Mutating a nanobody against the chaperone modulatory protein CbpM

The starting design is a nanobody modelled against a mostly helical surface of CbpM, a chaperone modulatory protein from Alphaproteobacteria. All structures and binding effects here are computed estimates, and only experiments could confirm them.

Target sequence: MTDRYTEDQAVAAIARLTRTRITAFVEAEVVTPERSETGYMFRQIDLARMELLCELCEEFGLADDALGVVIGLIDQMHGLRGELRAVLAAIENEPAEVRARIAFALRAARNS

Starting nanobody: EVQLVESGGGLVQAGGSLRLSCVASGIFLNPYSNAWYRQPPGNERDWVATILLLRTSYADSVKGRFTVSRDNAKNTLYLQMNSLEPEDTATYYCWDKWDDIWGQGTLVTVSS

This is the structural model for those sequences.
Amino acid sequence: MTDRYTEDQAVAAIARLTRTRITAFVEAEVVTPERSETGYMFRQIDLARMELLCELCEEFGLADDALGVVIGLIDQMHGLRGELRAVLAAIENEPAEVRARIAFALRAARNS
Amino acid sequence: EVQLVESGGGLVQAGGSLRLSCVASGIFLNPYSNAWYRQPPGNERDWVATILLLRTSYADSVKGRFTVSRDNAKNTLYLQMNSLEPEDTATYYCWDKWDDIWGQGTLVTVSS
């Protein structure tokens, strides 16, 4: 797996992405790629973000300020998923009887 | 530990059908951007299908035969493979594009 992608690689990988769109996304701070001597370098998450942003623009017609709101909410959701992963990892270190009690309590909470 | 787990692979005759499943162990699959790739024996991973929000897309070699879908109630990504051909023989991987997590793969063998 390639760890970093150039602008050319990003445009080739994402059918609806253009250099003009990359510039707009970076200026709007909805994508924050690394800079190198040859231009922007994108991580896989940056490609995923730009692909989604293009889809929101094209299929749903979201304006720039709405794009910022939507991507911000998605970032908060993934932050919460990260926190949940940390909690689940901590639970995995507990004895099976403790894990079973937690699982039971969670089912009870979801049903109430 | 968080992992994607593929299942549903196996040996099938040409013209047959299989449905592959991919489920996240310990977390929910991201609901926005997921993909299937495959690695034929002795070759590199090739893109098969992507689901991005509501839009699906497919490699030319599988269009009309394969369908990618997601069941939110089961938190599972699917790949329905119909009219299988020997050249579909490969290890199939699911990819959570947003979290950059790959599954371990499930082997599909299509006999002539």

Numbering runs sequentially along each chain, with no antibody scheme. In CDR3, Trp98 lies against the target's Ile45, Ala48, Arg49, Leu52, Ile74 and His78, while Asp96 and Asp99 pair with target Arg81. Tyr32 in CDR1 rests on target Ile74 and Met77, and CDR2 sits by target Glu55. Mutations are always in the nanobody, and each mutant is compared with the template, the best design so far.

The first mutant is Ser33Ala + Leu54Phe + Arg55Ser. Ser33 and Leu54 graze the target's Glu51 and Phe60 respectively, while Arg55 forms a salt bridge with target Glu55 near the like-charged Arg16. The combination is predicted to be harmful and yields no reliable pose. Losing the salt bridge may matter, but the mutations cannot be separated.

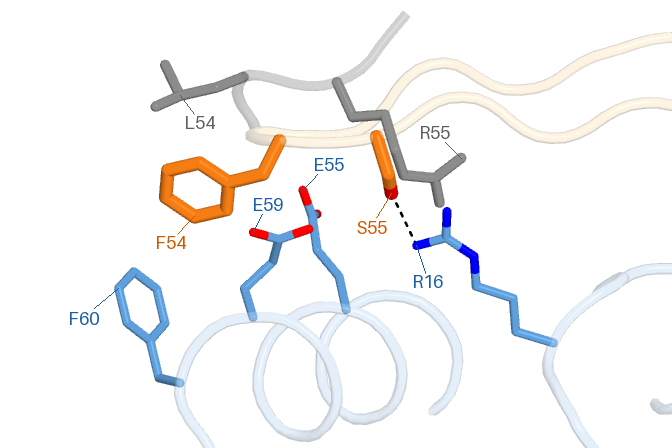
Arg55Ser and Leu54Phe near target Arg16, Glu55, Glu59 and Phe60, with old side chains gray, new ones orange and target residues blue. In every panel, a dashed line is a polar contact in that particular model; only those that persist from model to model count as bonds in the text.

Leu52Gly removes a CDR2 side chain that packs against the target's Glu51, Leu52 and Glu55. It comes out ahead in the prediction and becomes the template. Glycine only brushes Glu55, but the nanobody's Leu53 backbone now hydrogen bonds to that glutamate, and its Ser33 to target Glu51. Removing a greasy side chain from between two acids probably lets the loop settle closer.

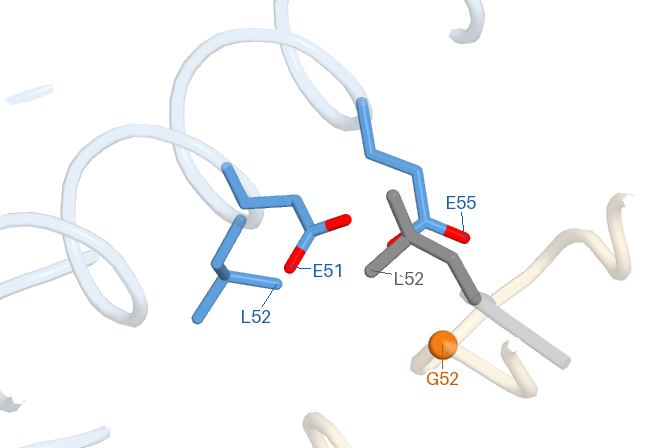
Leu52Gly beside target Glu51, Leu52 and Glu55.

Leu29Tyr + Pro31Asp + Tyr32Lys changes CDR1, where Leu29 skims target Arg81, Pro31 has no lasting contact, and Tyr32 covers target Leu52 and Ile74. The predicted effect is strongly negative, and the placement becomes uncertain. Lysine plausibly suits that hydrophobic patch poorly.

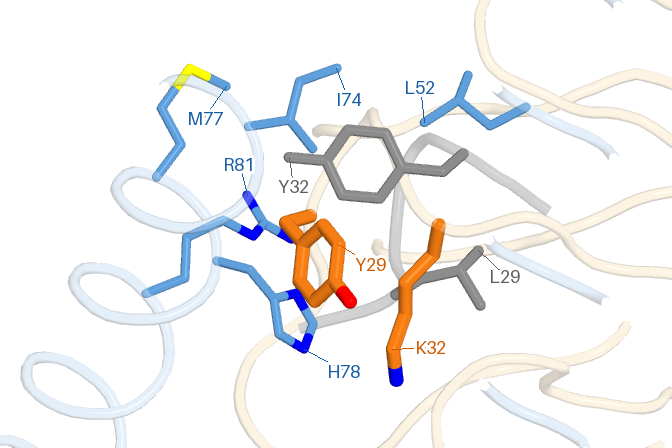
Tyr32Lys and Leu29Tyr overlaid on the template pose near target Leu52, Ile74 and Arg81.

In Leu53Arg + Leu54Arg, both original leucines hydrogen bond to target Glu55 through their backbones. Leu53 also touches target Leu52, and Leu54 lies along Glu55, Glu59 and Phe60. This mutant ranks far worse, with no dependable pose. Despite the nearby acids, these positions seem to need nonpolar packing more than positive charge.

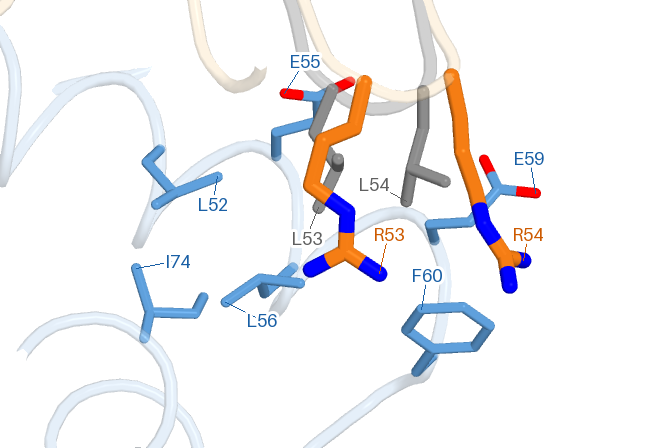
Leu53Arg and Leu54Arg overlaid on the template pose near target Leu52, Glu55, Glu59 and Phe60.

Ser33His + Asp99Asn replaces hydrogen bond partners of target Glu51 and His78, respectively. It falls far behind in the prediction and has no clear placement. Histidine may crowd its site, and asparagine removes a negative charge near the target's arginines.

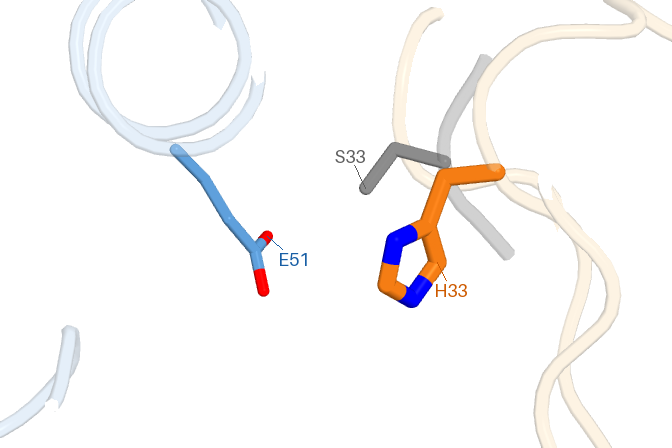
Ser33His beside target Glu51.

With Phe28Ile + Leu54Pro, the affected contacts are those of Phe28 with target Arg81 and Leu84, and of Leu54 with Glu55, Glu59 and Phe60. The pair is predicted to be very harmful, and its pose is unresolved. Proline has no backbone NH to offer Glu55, which is one likely cause.

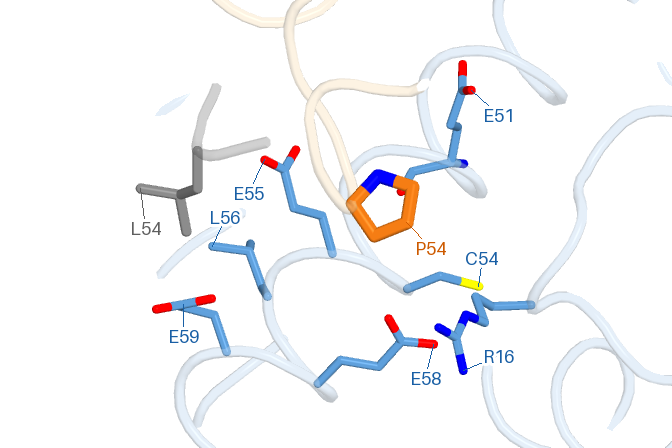
Leu54Pro overlaid on the template pose near target Glu55, Glu58 and Glu59.

Gly26Phe + Asp99Ser alters a glycine whose backbone bonds to target Arg85 and the aspartate that bonds to target His78. It ranks much worse and cannot be placed reliably. Lost loop flexibility or lost charge could be responsible.

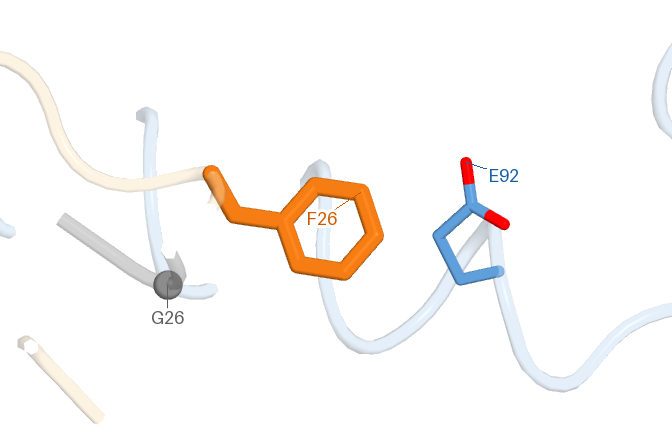
Gly26Phe overlaid on the template pose near target Glu92.

Leu53Phe + Asp99Ile changes the leucine contacting target Leu52 and Glu55, along with that same aspartate. The predicted effect is sharply negative, again without a trustworthy pose. Isoleucine cannot make the side-chain bond to target His78, and the new ring may fit badly too.

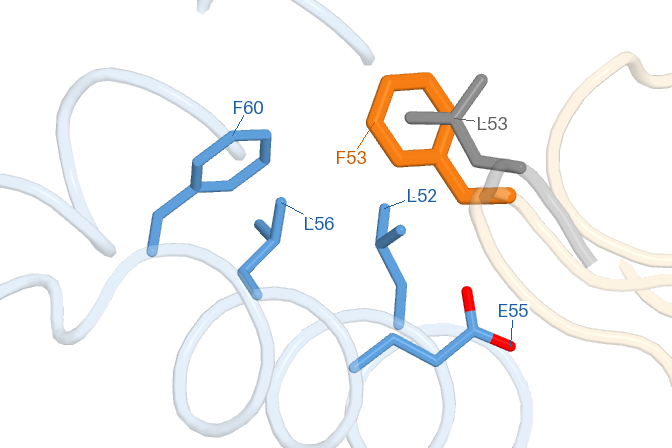
Leu53Phe among target Leu52, Glu55, Leu56 and Phe60.

Next is Tyr32Trp + Leu54Phe + Lys97Ile. Tyr32 packs on target Leu52 and Ile74, and Leu54 on Glu55, Glu59 and Phe60. Lys97 makes a salt bridge with target Glu51 and a backbone bond to Gln44. The set is predicted to be helpful and is carried forward. Trp32 extends to target Met77 and His78, hydrogen bonding to the latter. Phe54 keeps the leucine's contacts, and Ile97 packs against target Gln44 and Ile45. Broader nonpolar contact apparently outweighs the lost salt bridge, though the credit is shared.

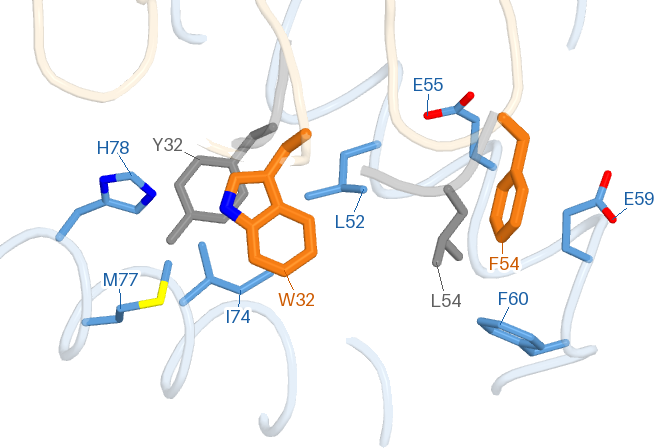
Tyr32Trp and Leu54Phe with target Leu52, Glu55, Phe60, Ile74, Met77 and His78.

Phe28Thr + Asn30Thr returns to CDR1, where the Phe28 backbone bonds to target Arg81 and Asn30 only lightly meets His78 and Arg81. This mutant ranks better and becomes the template. Both threonines hydrogen bond to Arg81, and Thr30 also packs on His78. Small hydroxyl side chains seem to suit this polar edge.

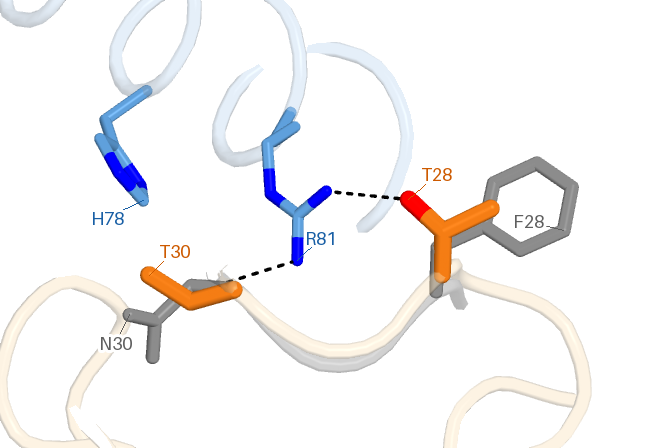
Phe28Thr and Asn30Thr beside target His78 and Arg81.

In Thr28Asp + Leu53Val + Asp100Ser, Thr28 starts out bonded to target Arg81, Leu53 rests on target Leu52, and Asp100 is loosely beside Arg85. The mutant comes out far behind in the prediction. Asp28 keeps only the backbone bond, Val53 no longer packs on Leu52, and Ser100 has no stable contact. The nanobody's Asp96 also loses its salt bridge to Arg81, so several losses probably add up.

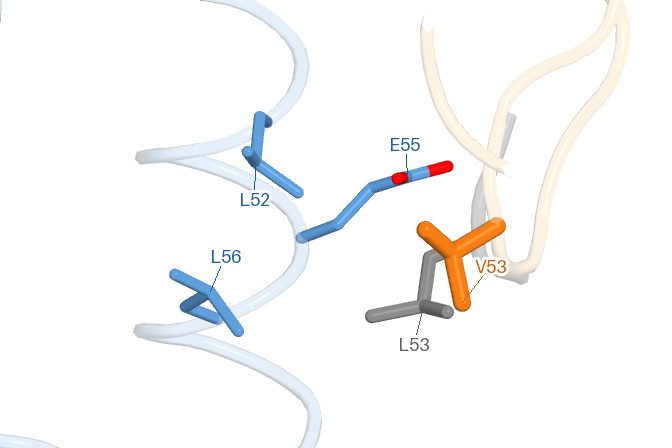
Leu53Val near target Leu52, Glu55 and Leu56.

Thr30Asn + Phe54Leu restores two starting residues, replacing Thr30 at target His78 and Arg81, and Phe54 at Glu55, Glu59 and Phe60. The predicted effect is negative. Asn30 lacks the bond to Arg81 and Leu54 loses Phe60, suggesting that at least one of those contacts is useful.

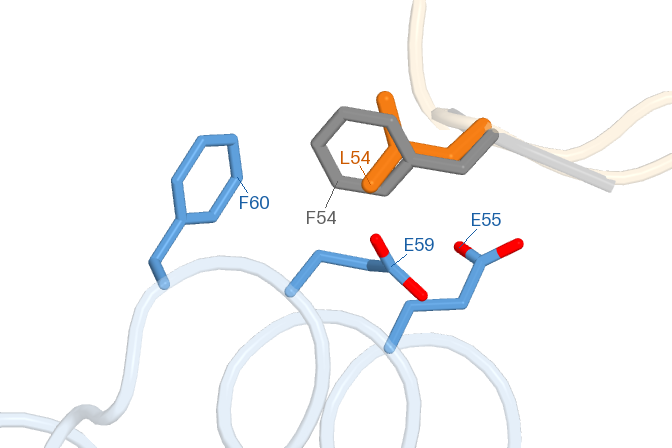
Phe54Leu near target Glu55, Glu59 and Phe60.

Ser57Met + Trp95Glu + Asp99Leu takes out a serine marginally touching target Glu51, a tryptophan on Met1 and Gln44, and the aspartate now engaging His78, Arg81 and Arg85. It ranks far worse, with no settled pose. Giving up both aromatic packing and a salt bridge is a plausible explanation.

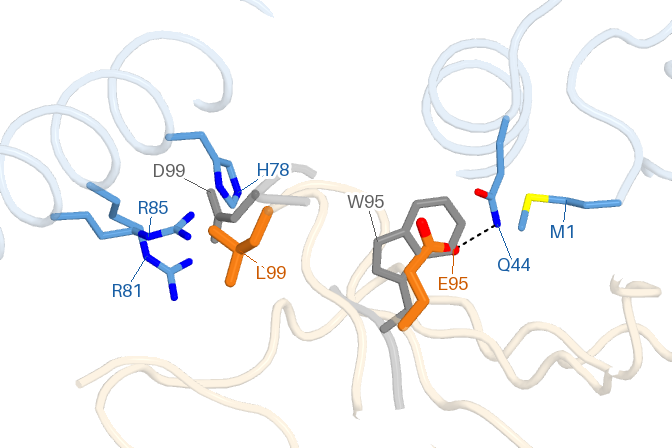
Trp95Glu and Asp99Leu with target Met1, Gln44, His78, Arg81 and Arg85.

Asn34Leu + Ile101Leu changes one residue with no regular target contact and another that packs on target Arg85. The predicted effect is positive, so this becomes the template. Leu34 stays off the interface and Leu101 keeps Arg85. The nanobody's Trp98 gains target Ile71 but loses Ala48, and its Tyr37 loses a bond to target Gln44. These contacts do not clearly explain the improvement.

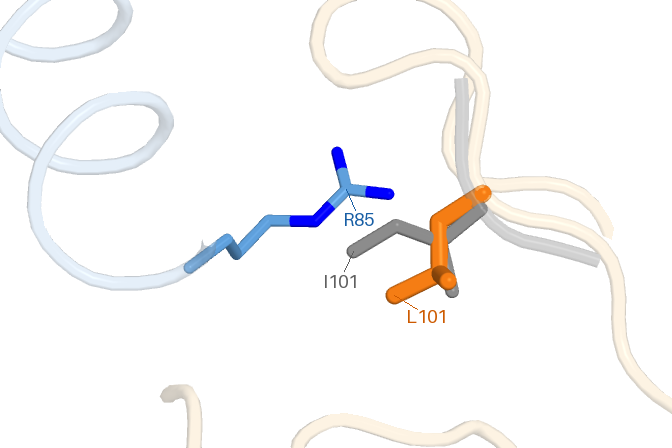
Ile101Leu against target Arg85.

Asp99Glu lengthens the acid that bonds to target His78, pairs with Arg81 and meets Arg85 through its backbone. It is predicted to be very harmful. Glu99 keeps those contacts and adds a salt bridge to Arg85, but the nanobody's Trp32 loses its bond to His78 and its Asp96 loses Arg81. The extra length probably disturbs the surrounding network, so charge alone is not enough.

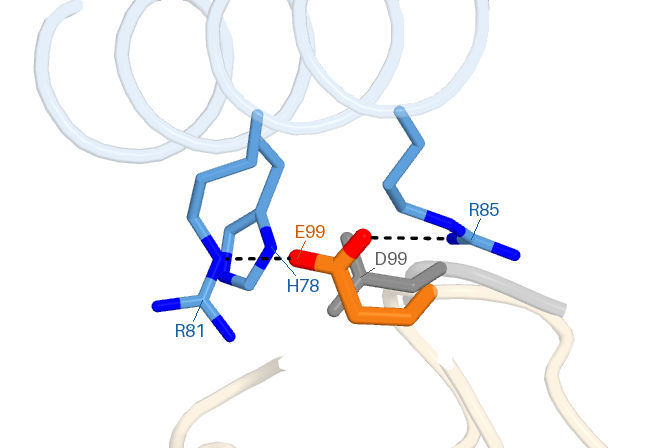
Asp99Glu among target His78, Arg81 and Arg85.

Ser33Lys + Ile97Leu replaces a serine just reaching target Ala48 and an isoleucine on Gln44, Ile45 and Ala48. It lands far behind in the prediction. Leu97 packs much as before, and Lys33 packs on Ala48 and pairs with target Glu51. However, the nanobody's Phe54 and Arg55 lose their backbone bonds to target Glu55, perhaps because the lysine pushes CDR2 away.

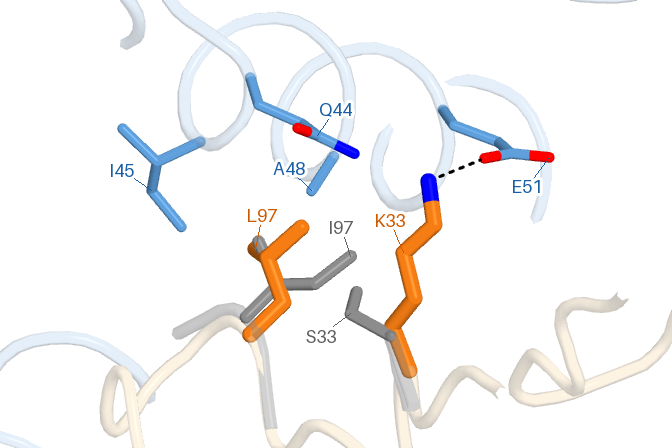
Ser33Lys and Ile97Leu near target Gln44, Ile45, Ala48 and Glu51.

The best design overall is Phe28Thr + Asn30Thr + Tyr32Trp + Asn34Leu + Leu52Gly + Leu54Phe + Lys97Ile + Ile101Leu. It ranks far better than the start, and its interface is predicted with confidence, although the threonines' side-chain bonds to target Arg81 do not persist in this model.

Final nanobody: EVQLVESGGGLVQAGGSLRLSCVASGITLTPWSLAWYRQPPGNERDWVATIGLFRTSYADSVKGRFTVSRDNAKNTLYLQMNSLEPEDTATYYCWDIWDDLWGQGTLVTVSS

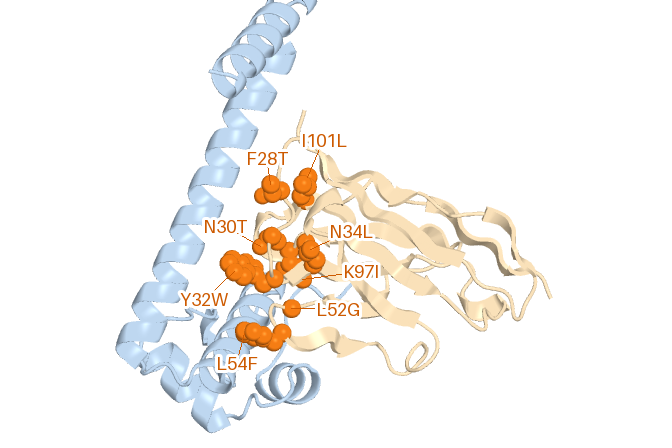
The final complex, with the target pale blue, the nanobody pale orange and the changed side chains as orange spheres.

For this target, the predictions favor large aromatics at nanobody positions 32 and 98 over the patch around target Leu52 and Ile74, with Trp95 and Ile97 near target Gln44. Trp98 is never varied, so its case rests on contacts alone. In CDR2 they favor glycine at 52, leucine at 53 and phenylalanine at 54, leaving the backbone free to bond to target Glu55. Around target His78 and Arg81, they favor threonines at 28 and 30 and aspartates at 96 and 99.

The clearest thing to avoid is lengthening Asp99, and mutants that remove its charge also rank poorly. With less certainty, because these changes come in combinations, the predictions disfavor bulk at 33, charge at 32, 53 or 54, and proline at 54. A new salt bridge is not expected to help if it costs the hydrogen bonds already holding the loops on the target.